# Designing a nanobody against a protein adenylyltransferase

The site on this protein adenylyltransferase posed a mixed chemical problem. Nonpolar side chains from its first helix and its C-terminal end lay near an acidic loop and exposed backbone, so a nanobody had to cover a greasy patch while satisfying the polar groups around it.

Target sequence: MKTLSEIHSILSTYKEELRKRYKVKDIGIFGSYVRGEEEEKSDLDILVDFEKDAEIGLLEFVNMENYLSDLLGIKVDLVEKPVLKPRIGRNILKEVIYL

Starting nanobody: QVKLQESGGGLVQPGESLTLSCAVSVRVSEVALMGWYRQAPGKQREMVASIYRNGNTKYLDSVKGRFTVSRDNTKNTVKLQMNSLKPEDTAIYYCNALLVEERRFYDYWGQGTQVTVSS

Folding the sequences together gives this model.
């Protein structure tokens, strides 16, 4: 199981590849990992926002989620920022920390 | 600029103890995650022990029960108590601090301190 510092290091290393391959504008971590409350089987919650010209479909989104899960060795729960509902999204945006 | 300085390394016999200390130039209670990492020659750096701002700790499996990470807010340090040292614990030990400012991560590393456990 990886710490928040290890996750940060890996994602920072691959940030340029995520931008080039998936047109990621911003990427952040929220949930149990940023609160220090994760357990061995906790999913890693990642918030992503894409470039305005990105045409990311469902298949490519799932591929990105799987890519990140493989890269980190942790099951990633990928969430797209513009899709956030106002009520639930408010809580996520209050705790998210960006790379 | 955040500065981290490790101390307390040295040469010891198997079974002995060492305490590593990391002096931190910002208030240690405000750091999101403090940690100790180690790197032996020819090996990748690995997390040894970490302590979150909320006090939760995490340990490498091979050091659980032997090593304890703690914060001392009075001395503004993070310590790693290493008991029952083994030759495989020989490495350079690094202090790491992960800060959060303006909802962004900032990562800082010390220069390292050598720990050698004679075989």
């Amino acid at each position: 199981m990886k710490t928040l510092s290890e996750i940060h290091s890996i994602l920072s290393t691959y940030k340029e590849e995520l931008r080039k391959r998936y047109k990621v504008k911003d990427i952040g971590i929220f949930g149990s990992y940023v609160r220090g409350e994760e357990e061995e089987k906790s999913d890693l919650d990642i918030l992503v926002d894409f470039e305005k010209d990105a045409e990311i479909g469902l298949l490519e989104f799932v591929n990105m989620e799987n890519y990140l899960s493989d890269l980190l060795g942790i099951k990633v729960d990928l969430v797209e920022k513009p899709v956030l509902k106002p009520r639930i999204g408010r809580n996520i945006l209050k705790e998210v920390i960006y790379l | 600029q955040v500065k981290l300085q490790e101390s307390g390394g040295g040469l010891v016999q198997p079974g002995e103890s060492l305490t590593l200390s990391c002096a931190v130039s910002v208030r240690v209670s405000e750091v999101a995650l403090m940690g100790w990492y180690r790197q032996a020659p020819g090996k990748q750096r690995e997390m040894v022990a970490s302590i979150y701002r909320n006090g939760n700790t995490k340990y490498l499996d091979s050091v659980k029960g032997r090593f304890t990470v703690s914060r001392d807010n009075t001395k503004n340090t993070v310590k790693l108590q290493m008991n029952s040292l083994k030759p495989e614990d020989t490495a350079i030990y690094y202090c790491n601090a992960l800060l959060v400012e303006e909802r962004r991560f900032y990562d800082y590393w010390g220069q390292g301190t050598q720990v050698t456990v004679s075989s």

Numbering is sequential along each chain, with no antibody scheme applied. All structures and outcomes here were computed, and none was measured in the lab. Each step changed nanobody residues in the current lead, the best design up to then, and was compared with it.

## The nonpolar patch and the acidic loop

The model suggested that F105->W left affinity far lower than before. In CDR3, F105 had nestled among the target's L4, H8, I29, I97 and L99 while pairing its backbone with target Y98. The variant could not be placed reliably, perhaps because the larger indole did not fit this pocket.

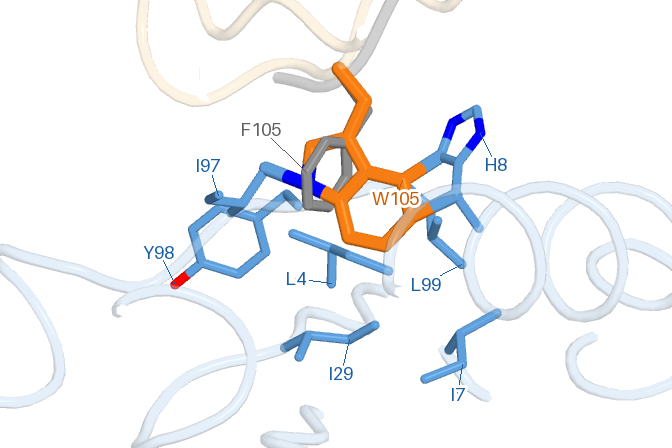
F105->W by the target's L4, H8, I29 and I97, with the old side chain gray, the new one orange and target residues blue. Each close-up shows one of several predicted models, with close polar atoms joined by dashes; the text counts only contacts that most of the models share.

N54->H was a predicted loss for binding. In CDR2, N54 had hydrogen-bonded to the backbone of target R35, whereas histidine only grazed R35 and G36. The compact amide probably suited that backbone better than a ring.

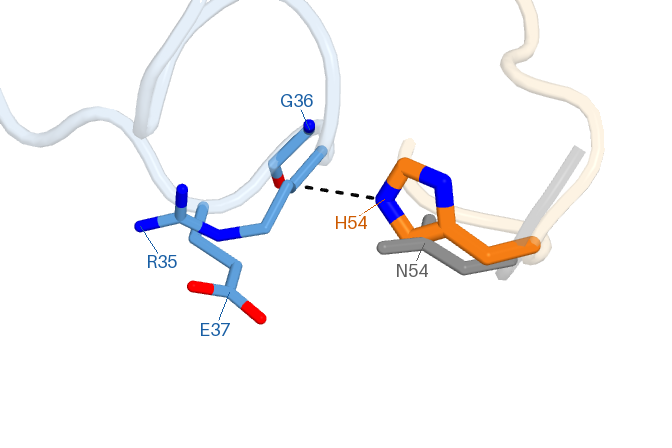
N54->H near the target's R35, G36 and E37.

According to the prediction, Y52->N/N56->R made the nanobody better at holding the target. Y52 had leaned on target L4 and G36 and hydrogen-bonded to the L4 backbone and to E38. The smaller N52 instead bonded to the G36 backbone, as N56 had done. R56 reached the backbone of target E37 and E38 and lay against E37, a plausible place for a long cation. The pair became the current lead, though their contributions could not be separated.

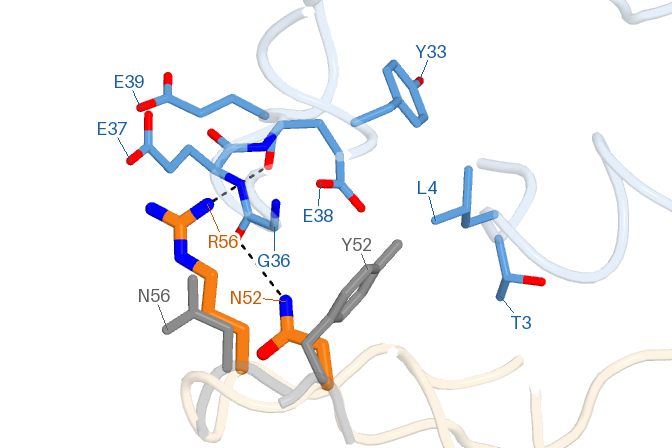
Y52->N/N56->R beside the target's L4 and G36 to E39.

## CDR3 along the target's C-terminal end

The computed verdict on L98->I/F105->W was strongly destabilizing for binding. The nanobody's L98 had rested on target L4, S5 and H8, next to F105, and the variant had no dependable pose. Tryptophan had already had this effect alone, so little could be learned about isoleucine.

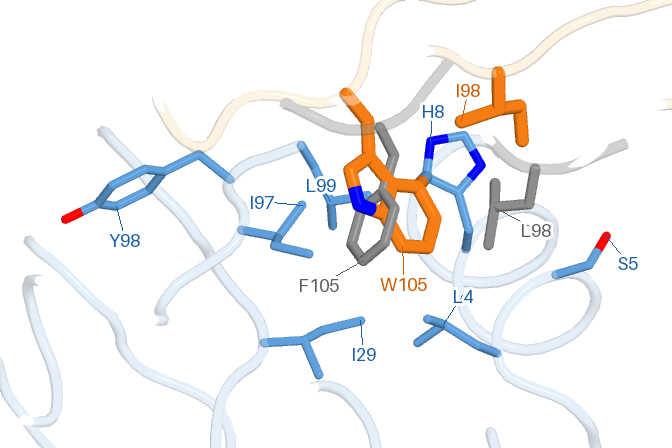
L98->I/F105->W by the target's L4, S5, H8 and I97.

The model indicated that F105->V left affinity much lower. Again no trustworthy complex emerged. Valine was probably too short to span the pocket from target L4 to I97, so being nonpolar did not appear sufficient.

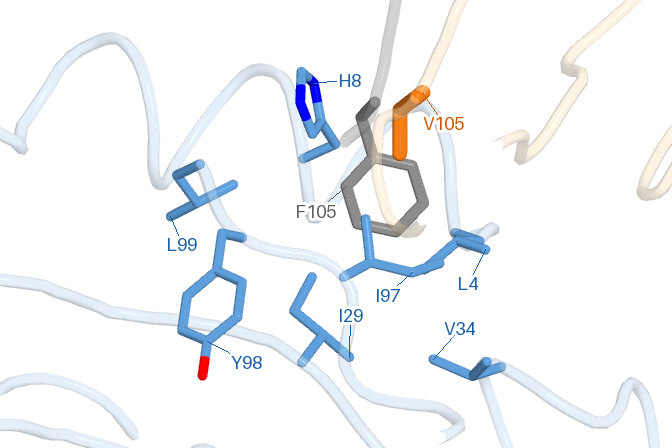
F105->V among the target's L4, H8, I29 and I97.

N52->Y/R103->F was a large predicted loss for binding. Y52 recovered its original contacts, while R56 left target E37 for a salt bridge with E38. F103 kept the backbone pairing with target Y98 but gave up arginine's packing on K94 and its hydrogen bond to the K94 backbone. A phenyl ring cannot donate such a bond, which may explain part of the drop.

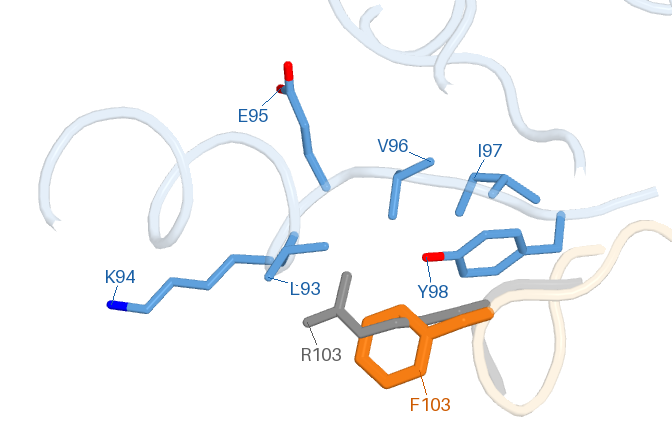
R103->F beside the target's L93 to Y98.

In the prediction, K58->V/R104->W made the nanobody worse at holding the target. K58, in CDR2, had touched target M1, bonded to the K2 backbone and formed a salt bridge with E38, whereas valine met only T3. W104 traded a bond to the target's L99 backbone for packing on Y98 and L99, and removed a positive charge near K15. Any benefit there was apparently outweighed, perhaps by the loss of the lysine and of R56's hold on E37.

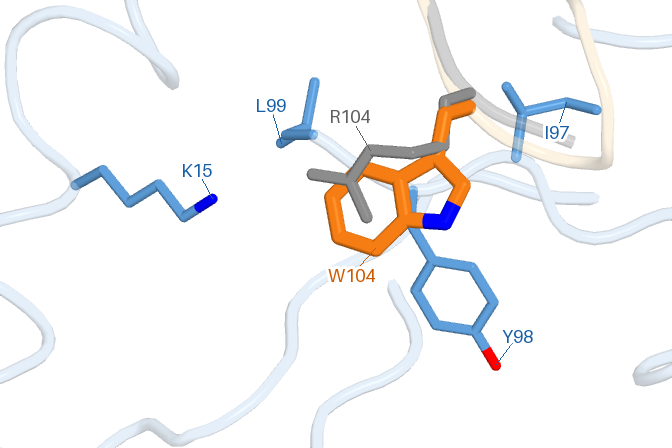
R104->W near the target's K15, Y98 and L99.

A32->V/R104->Y was computed to be stabilizing for binding. In CDR1, A32 had made no steady contact, and valine merely brushed target L4. Y104 lay on target Y98 and L99, again removing the charge near K15, and R103 gained a bond to the L93 backbone. The contacts pointed toward tyrosine without isolating its effect. Both changes were carried forward.

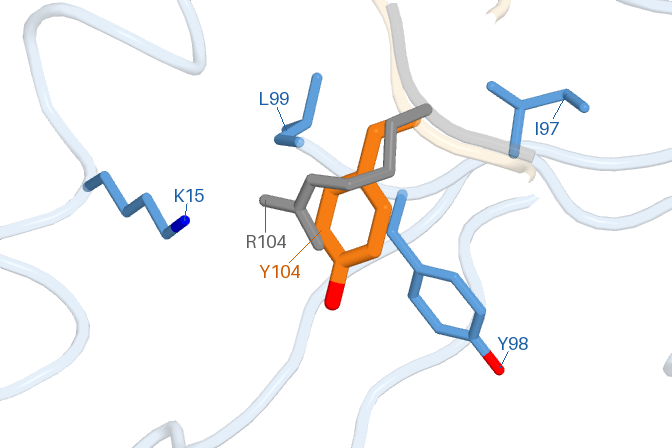
R104->Y near the target's K15, Y98 and L99.

The model suggested that Y104->R/F105->Y lowered affinity. R104 formed a salt bridge with target D26 and bonded to the L99 backbone, but brought its charge back near K15. Y105 kept most of phenylalanine's contacts and lost target L99. Either the returning repulsion or a hydroxyl in a greasy pocket could have been responsible.

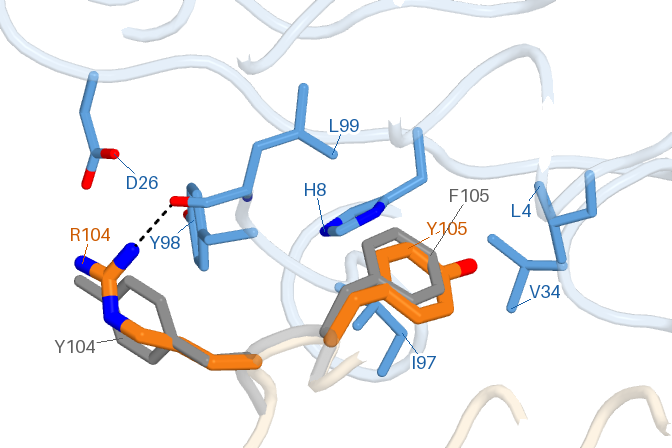
Y104->R/F105->Y by the target's L4, H8, D26, Y98 and L99.

L98->I/F105->D was a heavy predicted loss for binding. No reliable pose remained to compare with the packing of these residues on target L4 and H8. Burying a carboxylate in place of the phenyl ring would probably be costly, though isoleucine may have contributed.

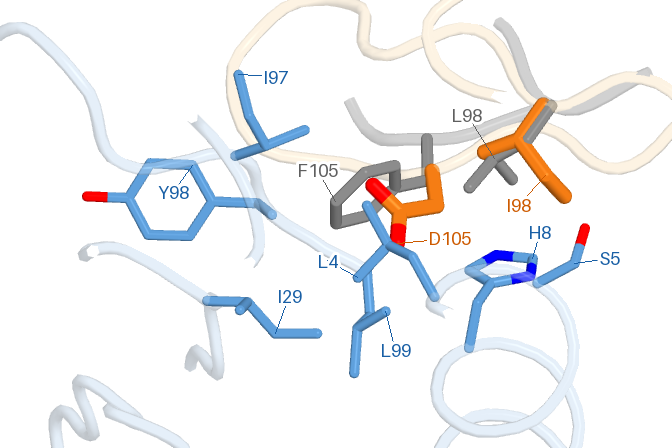
L98->I/F105->D laid onto the earlier design's pose, by the target's L4, H8, I29 and I97.

## The target's N-terminus and neighboring backbone

According to the prediction, K58->L made the nanobody worse at gripping the target. Leucine still touched target M1 but lost the K2 backbone bond and the E38 salt bridge. This single change suggested that lysine's charged tip mattered, in keeping with the valine result.

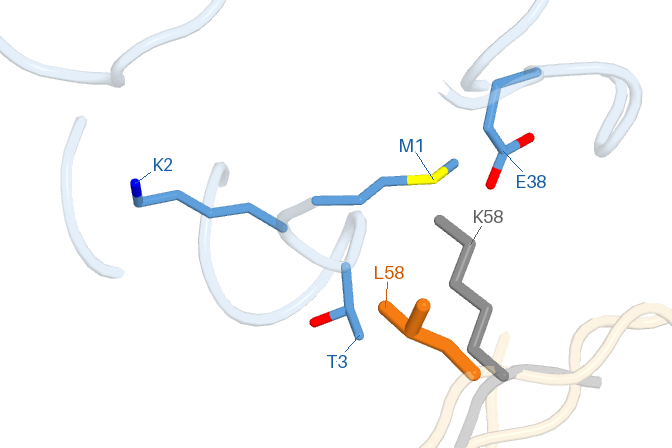
K58->L near the target's M1, K2, T3 and E38.

The computed verdict on S50->R/K58->Y was severely destabilizing for binding. S50, in CDR2, had only skimmed target T3, and the variant could not be positioned with confidence. Arginine may have crowded that spot while tyrosine removed the charge facing E38.

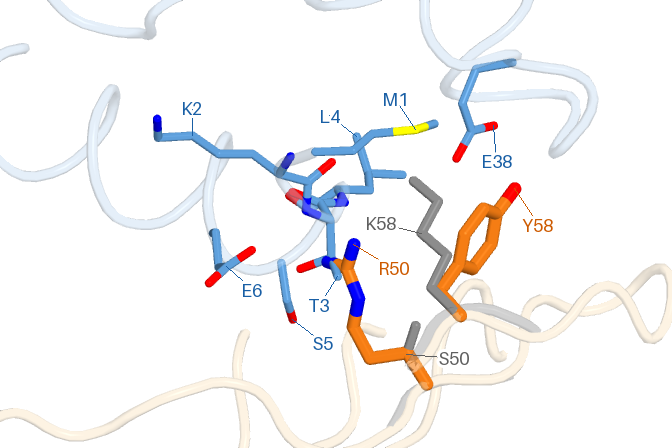
S50->R/K58->Y laid onto the earlier design's pose, by the target's M1 to E6 and E38.

The model indicated that N54->L/L98->P left affinity lower than before. L54 rested on target E37 but could not replace asparagine's bonds to the R35 and G36 backbone. P98 lost leucine's contact with target H8 and only grazed L4 and S5, while the nanobody's L33 slid from L4 and S5 to T3. Either change could have loosened the fit.

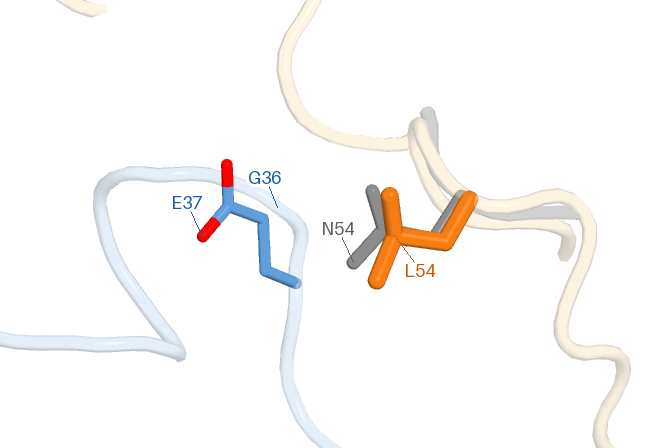
N54->L by the target's G36 and E37, with the old binder laid onto the new pose.

N52->Y/R103->N was predicted to be roughly binding-neutral. Y52 returned to target L4 and G36, and R56 again exchanged E37 for an E38 salt bridge. N103 lost the L93 bond and the K94 packing but kept hydrogen bonds to the target's K94 and V96 backbone. The contrast with phenylalanine suggested that position 103 needed a donor more than a charge, although the lead had changed in between. The pair was not adopted.

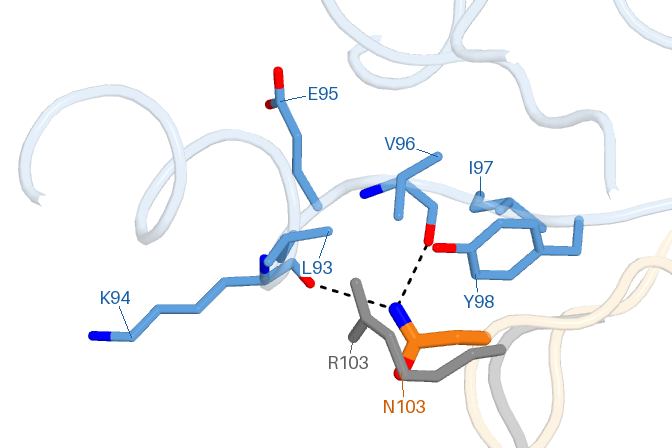
R103->N beside the target's L93 to Y98.

## The target's first helix

In the prediction, L33->V/S50->I made the nanobody about as good at holding the target as before. In CDR1, V33 kept target L4 but lost S5, while I50 settled against T3. K58 switched its salt bridge from target E38 to E6. These exchanges may have balanced out, and the current lead stayed.

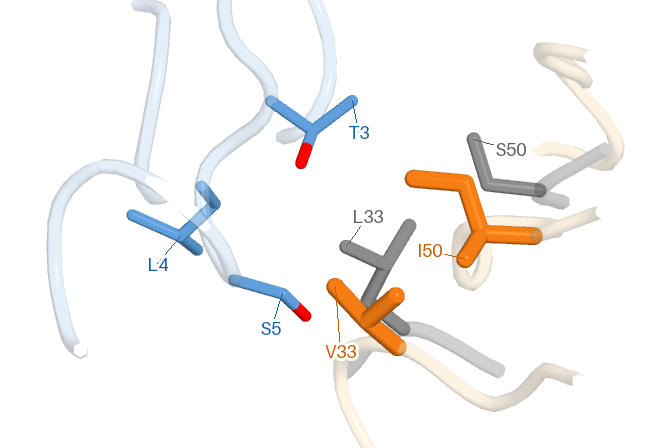
L33->V/S50->I by the target's T3, L4 and S5.

D107->Q was computed to be strongly stabilizing for binding. In CDR3, aspartate had simply rested against target H8. Glutamine lay against S5 and hydrogen-bonded to its backbone, as well as to H8 and S9. Its extra reach and ability to both donate and accept probably suited this polar helix face. The change was kept.

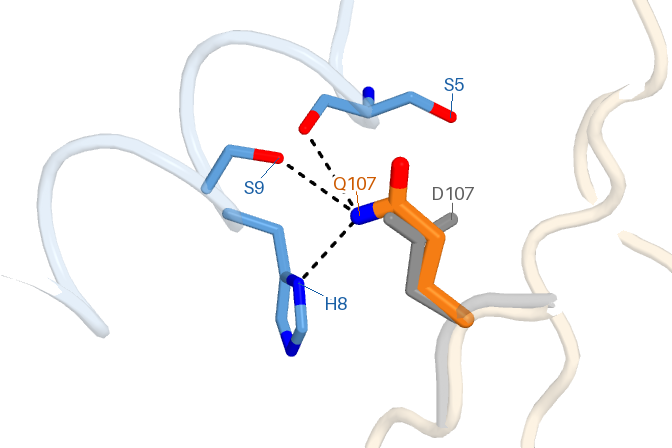
D107->Q beside the target's S5, H8 and S9.

## What the target wants from a binder

The best design carried A32->V/Y52->N/N56->R/R104->Y/D107->Q. It had a confidently modelled interface and was predicted to bind far better than the start.

Final nanobody: QVKLQESGGGLVQPGESLTLSCAVSVRVSEVVLMGWYRQAPGKQREMVASINRNGRTKYLDSVKGRFTVSRDNTKNTVKLQMNSLKPEDTAIYYCNALLVEERYFYQYWGQGTQVTVSS

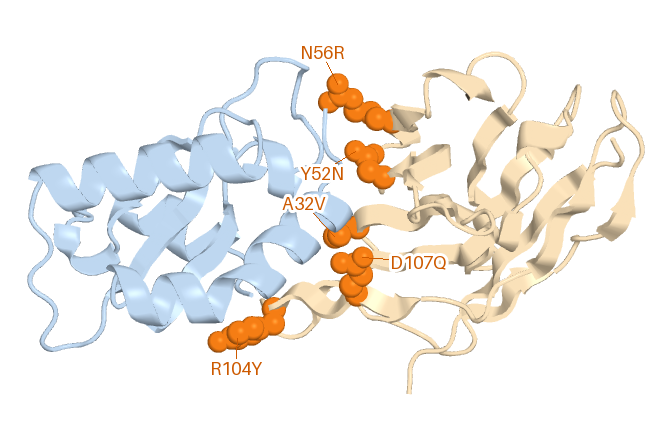
The whole final complex, with the target pale blue, the nanobody pale orange and side chains that differ from the start as orange spheres.

In CDR3, the predictions favored phenylalanine at 105, in the pocket formed by target L4, H8, I29 and I97, and glutamine at 107, against target S5, H8 and S9. With less direct support, they favored a hydrogen-bond donor at 103 for the target's K94 and V96 backbone, and tyrosine at 104 over target Y98 and L99. Leucine at 98 remained the cautious choice, since it was never changed alone.

In CDR2, they favored polar side chains facing the acidic loop: asparagine at 54, lysine at 58 and arginine at 56, the last introduced together with asparagine at 52. They argued against a much larger, smaller or charged residue at 105, a nonpolar one at 58 and histidine at 54, and more tentatively against phenylalanine at 103 or arginine at 50.